Mutations in a nanobody directed at an Alkalibacterium RNase H domain

The target was an RNase H type-1 domain-containing protein from Alkalibacterium, possibly one domain of a longer chain. The site was a mainly helical surface bordered by a strand.

Target sequence: MLKIYSDAAVSPKEKIAGAGLVIVGEDLYEQLSIPLSSIKDNHLAELIAFSHAVNWPIEQQRTDEWTIFHTDSQLVAEAIEKNHIKNSLYVEVFQSIMASLAHLSFYEIKWIPEKENKGADNLAKQALAKQRKSRK

Starting nanobody (VHH): DVQLVESGGGLVQAGGSLRLSCAASGFSVSTGIMYWGRQAPGKGREWVSDIAGRRGSTYYASSVKGRFTISRDNAKNTLYLQMNNLKPEDTALYYCVKQFYRNGNLLFVWGQGTQVTVSS

Here is the predicted structure of the unmutated complex.
């Protein structure tokens, strides 16, 4: 069984964001801090962070494991439940998320409060901070 | 340099078959997700099939499931779409697409497309 947590942090003024992923398996603990350039929209950043989460099992060839995705974004959770997102800015990343989920044998999407997602949040903030140093 | 070149389109009678090819360069077809999409005249774009991961897990839209088969040849770095029992409503421009992450962001690269026309 895999548990995957994702979160995003955005600096709209700087037009940068970061994605954070925590991946937990039986003998597996992975932490990813992913810089996202040219992103200022909070919802888009959350969707991109979640897209990294759902693509991770595909890239690691672990699509047959029961996978629980944790997000604190209501937009992400609701869009997947309804299989629909109306904002054209989000359509491409949403389509990628749904395509990736279709390749997983068993998955669940679990909405969690922000206070329960601090690991992913911290990694997202680290990615954002790292970009500031690289731009200077 | 990432490029996608489709071929194999043409005119075919209803009930017939075609095999589309997508020659890829600049990346391996065996990694990530690749798609076949189509756009019929006067309609929006539609994803019809995709293939993912090194195992080549496949997905099909309900409108084509059981009639179309996506596959790839890693040695030729080529993606295929075998289309059987074609219907007039399958008439569209067909294109292949590769999904990437670049600088953390999701990016799609599109081919030019190949026309499929199914006559009744």
């Amino acid at each position: 069984m895999l548990k995957i947590y994702s979160d995003a942090a955005v600096s709209p003024k700087e037009k940068i964001a970061g994605a954070g992923l925590v991946i937990v398996g039986e003998d597996l603990y992975e932490q990813l801090s992913i810089p996202l350039s040219s992103i200022k929209d909070n919802h888009l950043a959350e969707l991109i962070a979640f897209s990294h989460a759902v693509n991770w099992p595909i890239e690691q060839q672990r699509t047959d494991e029961w996978t629980i995705f944790h997000t604190d974004s209501q937009l992400v959770a609701e869009a997947i439940e309804k299989n629909h997102i109306k904002n054209s800015l989000y359509v491409e990343v949403f389509q990628s998320i749904m395509a990736s989920l279709a390749h997983l044998s068993f998955y669940e999407i679990k909405w969690i409060p922000e206070k329960e997602n601090k690991g992913a949040d911290n990694l997202a903030k680290q990615a954002l901070a790292k970009q500031r140093k690289s731009r200077k | 340099d990432v490029q996608l070149v489709e071929s194999g389109g043409g005119l075919v009678q209803a009930g017939g078959s075609l095999r589309l090819s997508c020659a890829a360069s600049g990346f391996s077809v065996s990694t990530g997700i690749m798609y076949w999409g189509r756009q019929a005249p006067g309609k929006g774009r539609e994803w019809v099939s995709d293939i993912a991961g090194r195992r080549g897990s496949t997905y099909y839209a309900s409108s084509v499931k059981g009639r179309f088969t996506i596959s790839r040849d890693n040695a030729k770095n080529t993606l295929y779409l075998q289309m059987n029992n074609l219907k007039p409503e399958d008439t569209a421009l067909y294109y292949c697409v590769k999904q990437f992450y670049r600088n953390g962001n999701l990016l799609f690269v599109w081919g030019q497309g190949t026309q499929v026309t199914v006559s009744s």

All structures and all effects on binding came from computation, not from experiment. Numbering was sequential along each chain and followed no antibody scheme. Mutations were made only in the nanobody, and each mutant was compared with the parent, the best design up to that point.

(1) The first mutant combined p.Thr58Lys in CDR2 with p.Tyr101Val and p.Asn105Ser in CDR3. Thr58 had grazed target His103, Tyr101 had hydrogen-bonded to target Ser51 and Asn55 while lying against His52, and Asn105 had bonded to the backbone of target Ser37. The predicted effect was strongly negative. No reliable pose emerged, and although losing the aromatic ring was a plausible cause, the mutations could not be judged separately.

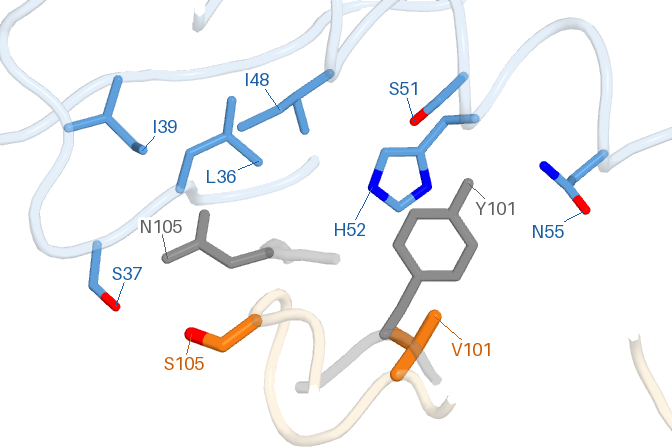
The p.Asn105Ser and p.Tyr101Val mutations are laid onto the parent's pose, with old side chains gray, new ones orange and target residues, including Ser37, Ser51, His52 and Asn55, blue. The close-ups each come from a single predicted structure, whose polar contacts are dashed; some don't hold up in repeat predictions, and the text doesn't count them.

(2) The CDR1 mutation p.Ile33Phe was joined by p.Tyr101Phe and p.Phe108Leu in CDR3. Ile33 had touched target Ile58 and Ser100, Tyr101 the helix bearing target Ser51, and Phe108 target Glu92 and Ser96. This mutant came out behind in the prediction. Its placement was uncertain, and no single mutation could be blamed.

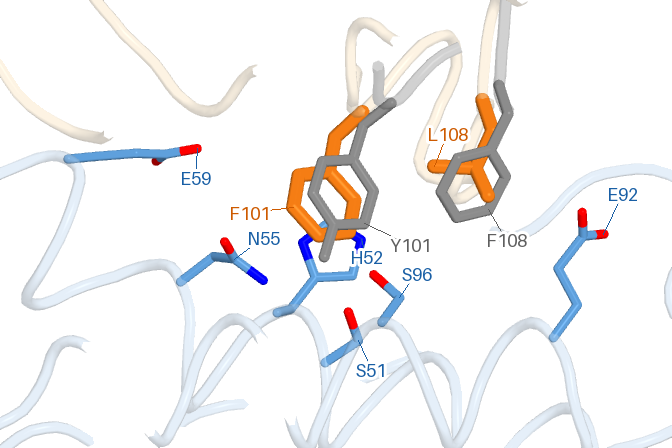
The p.Tyr101Phe and p.Phe108Leu mutations appear with target Ser51, His52, Asn55, Glu92 and Ser96.

(3) The mutations p.Asp50Asn and p.Tyr59His in CDR2 accompanied p.Gly104Ser in CDR3. Asp50 had hydrogen-bonded to target His103, Tyr59 had rested on target Ala102, and the Gly104 backbone had bonded to target His52. Together they were expected to reduce affinity. Without a dependable model of the complex, the contact responsible remained unknown.

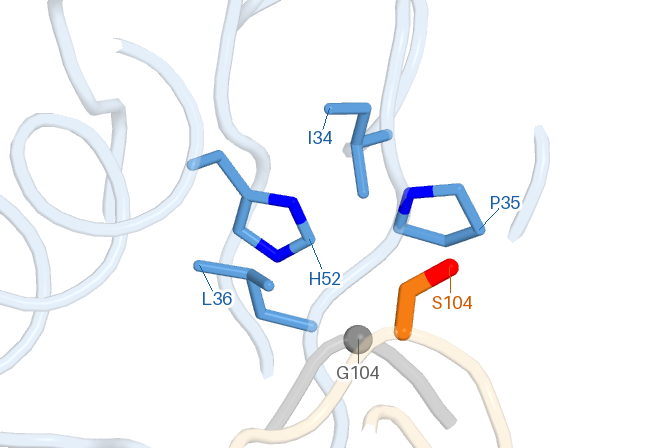
The p.Gly104Ser mutation appears with target Ile34, Pro35, Leu36 and His52.

(4) In CDR2, p.Ala52His replaced a small side chain that had lain against target His103. It was predicted to be deleterious. No trustworthy pose was obtained, but the larger ring may have fitted poorly among the existing neighbours.

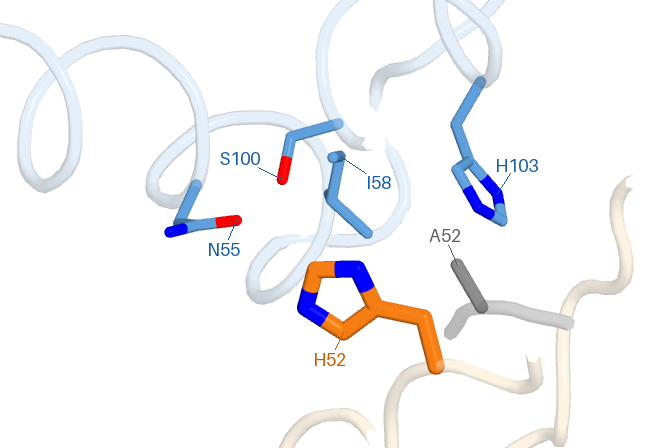
The p.Ala52His mutation is shown with target Asn55, Ile58, Ser100 and His103.

(5) Here p.Ala52His was combined with p.Ser28Thr and p.Ile33Leu in CDR1. Ser28 had made no lasting contact, Ile33 had covered target Ile58 and Ser100, and Ala52 had touched target His103. The combination was expected to enhance affinity greatly and became the parent. Leu33 now met target Ser96, while nanobody His52 nestled against target Ile58, Ser100 and His103 and hydrogen-bonded to Ser100. Nearby contacts shifted: framework Trp47, for example, lost its hydrogen bond to target Gln95 but reached Ala99. Since histidine alone had been unfavorable, Leu33 may have made room for it, although a contribution from Thr28 was not excluded.

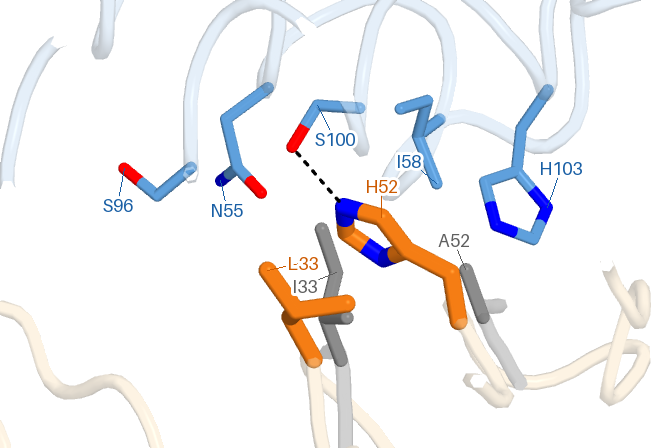
The p.Ala52His and p.Ile33Leu mutations appear with target Asn55, Ile58, Ser96, Ser100 and His103.

(6) On its own, p.Asp50Asn altered the aspartate that had hydrogen-bonded to target His103. It was predicted to be severely damaging. The complex could not be modelled confidently, and a neutral amide was probably a poorer partner for the histidine than a charged carboxylate.

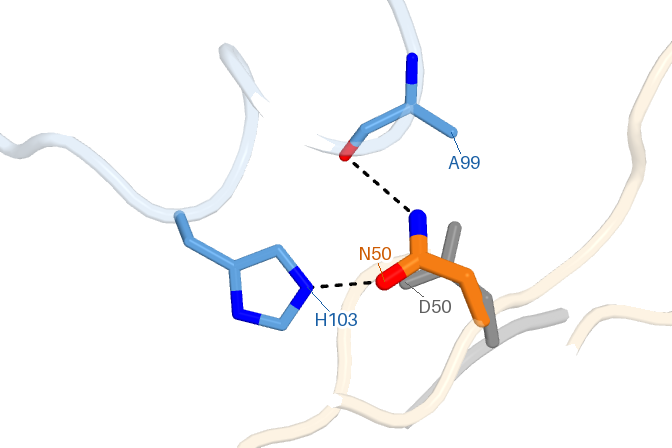
The p.Asp50Asn mutation is drawn beside target Ala99 and His103.

(7) In CDR3, p.Asn103Ala shortened a residue that had only brushed target Pro35, Leu36 and Ser37. It was predicted to be neutral, and the parent was kept. Alanine skimmed the same strand, suggesting that the amide had contributed little.

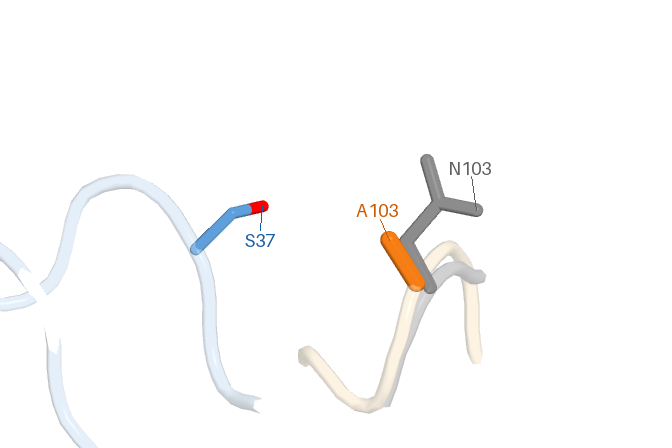
The p.Asn103Ala mutation is shown near target Ser37.

(8) The mutation p.Gln99Phe replaced a CDR3 glutamine that had hydrogen-bonded to target Ser96. The mutant came out far behind in the prediction. Its pose was unresolved; the bulky ring, unable to form that bond, presumably suited this polar spot poorly.

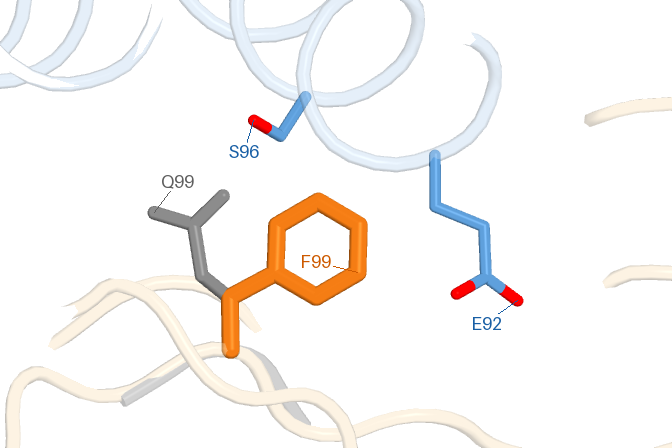
The p.Gln99Phe mutation appears with target Glu92 and Ser96.

(9) With p.Asn105Trp, tryptophan took the place of the asparagine bonded to the backbone of target Ser37. A large reduction in affinity was expected. No new contacts could be assigned, but an indole was unlikely to reproduce the small amide's bonding geometry at the strand.

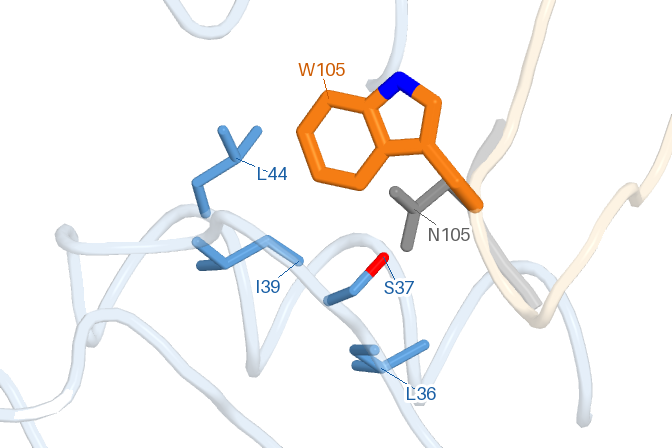
The p.Asn105Trp mutation is drawn with target Leu36, Ser37, Ile39 and Leu44.

(10) The CDR3 mutation p.Phe100Leu changed a residue that had made no persistent contact with the target. It was predicted to be highly beneficial and was carried forward. Leu100 likewise lacked a steady partner, so contacts did not explain the result. An effect on the shape of CDR3 was one possibility.

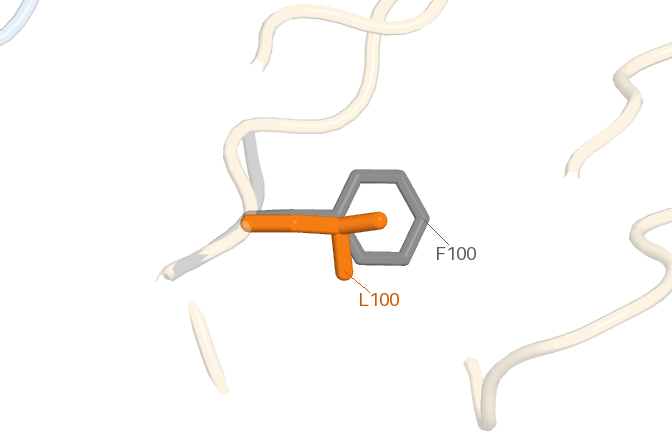
The p.Phe100Leu mutation is shown with no target residue close enough to draw.

(11) Next, p.Tyr101Phe alone removed the hydroxyl from a tyrosine that had hydrogen-bonded to target Ser51 and lain against Ser51, His52 and Asn55. The predicted effect was positive, and this mutant became the parent. Phe101 kept the packing without the hydrogen bonds, and nanobody His52 gained a bond to target Asn55. The ring therefore seemed to be the useful part, and the hydroxyl's bonds may not have repaid the cost of removing it from water.

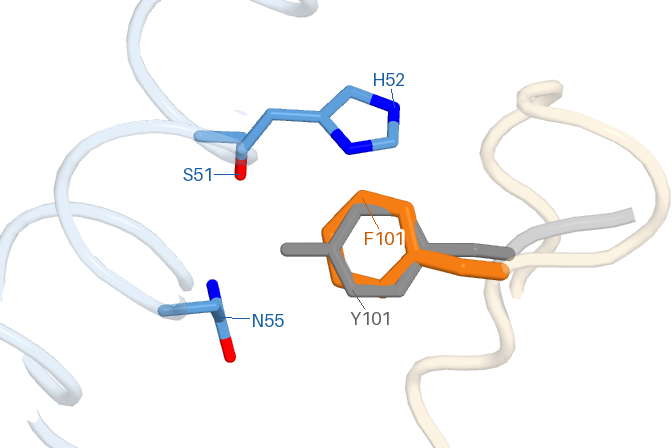
The p.Tyr101Phe mutation appears with target Ser51, His52 and Asn55.

(12) The mutation p.Asp50Ile put a branched hydrocarbon in place of the carboxylate bonded to target His103. It was predicted to be strongly deleterious. No convincing pose was found. As with asparagine, loss of the charged hydrogen-bond acceptor was the likely cause.

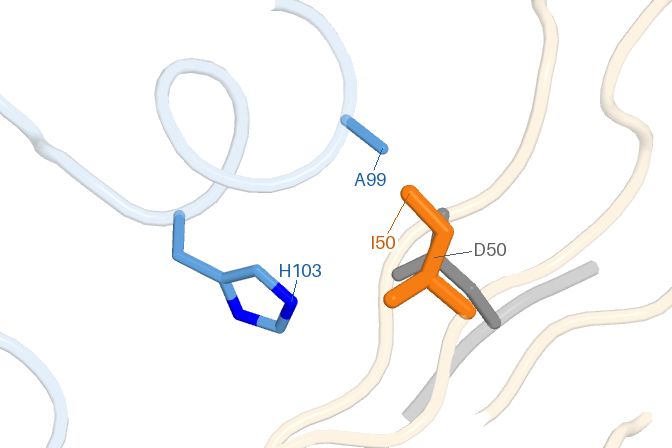
The p.Asp50Ile mutation is drawn beside target Ala99 and His103.

(13) In CDR2, p.Ser57Asn enlarged a serine that had both touched and hydrogen-bonded to target His103. Affinity was expected to be much reduced. Asn57 stayed against His103 but made no hydrogen bond, and nanobody His52 lost its bond to target Ser100. The longer side chain may have disturbed a closely fitted polar network.

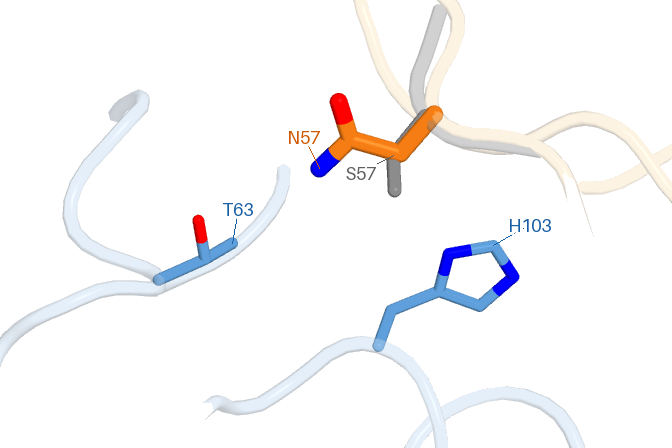
The p.Ser57Asn mutation is shown with target Thr63 and His103.

(14) The mutation p.Asn105Trp recurred in the current parent, where Asn105 had hydrogen-bonded to both the backbone and the side chain of target Ser37. The predicted effect was strongly negative. Trp105 leaned on target Ser38 and made neither bond, suggesting that packing could not substitute for polar pairing here.

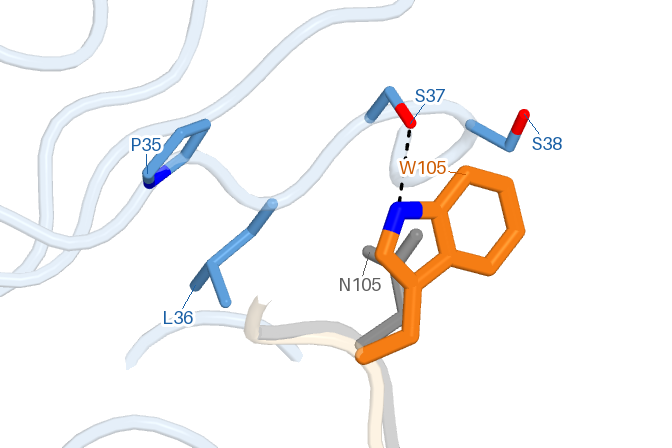
The p.Asn105Trp mutation appears with target Pro35, Leu36, Ser37 and Ser38.

(15) In CDR2, p.Gly53Lys added a long, positively charged side chain where glycine had made only glancing contact with target Ile58 and Glu59. It was predicted to be very damaging. The pose was uncertain; despite the nearby glutamate, lysine may have lacked room or strained the loop's backbone.

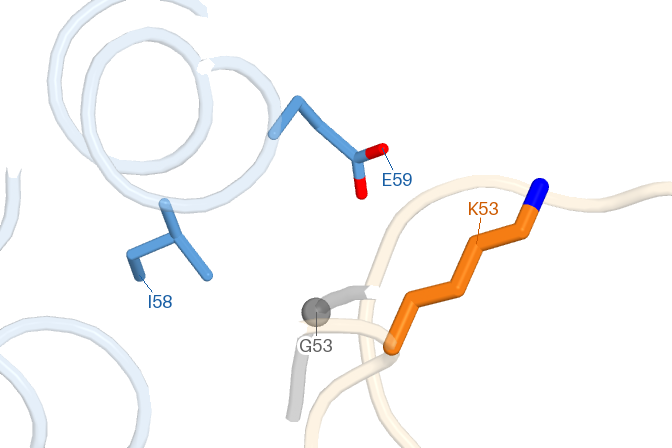
The p.Gly53Lys mutation is drawn beside target Ile58 and Glu59.

The best design overall was mutant 11, which came out far ahead of the starting nanobody in the prediction and had a confidently modelled interface. It carried p.Ser28Thr, p.Ile33Leu, p.Ala52His, p.Phe100Leu and p.Tyr101Phe.

Final nanobody: DVQLVESGGGLVQAGGSLRLSCAASGFTVSTGLMYWGRQAPGKGREWVSDIHGRRGSTYYASSVKGRFTISRDNAKNTLYLQMNNLKPEDTALYYCVKQLFRNGNLLFVWGQGTQVTVSS

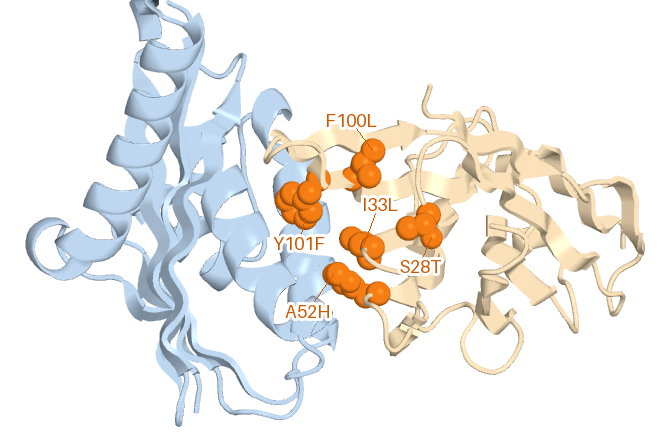
The whole final complex is shown with the target pale blue, the nanobody pale orange and side chains that differ from the start as orange spheres.

The predictions favored a binder that surrounded target His103 with closely fitted polar groups: a carboxylate at nanobody position 50, a small hydroxyl at 57 and a histidine at 52, the last only in company with Leu33 and Thr28. In CDR3 they favored amides at 99 and 105, bonding to target Ser96 and Ser37 respectively, a plain aromatic ring at 101 against target Ser51, His52 and Asn55, and leucine over phenylalanine at 100. Nanobody Trp47, Leu106 and Phe108 supplied further packing along the target helix spanning Glu92 to Ala99, though none was tested alone, while position 103 tolerated alanine. The predictions disfavored removing the charge at 50, enlarging Gly53 or Ser57, and trading the hydrogen bonds at 99 or 105 for aromatic bulk.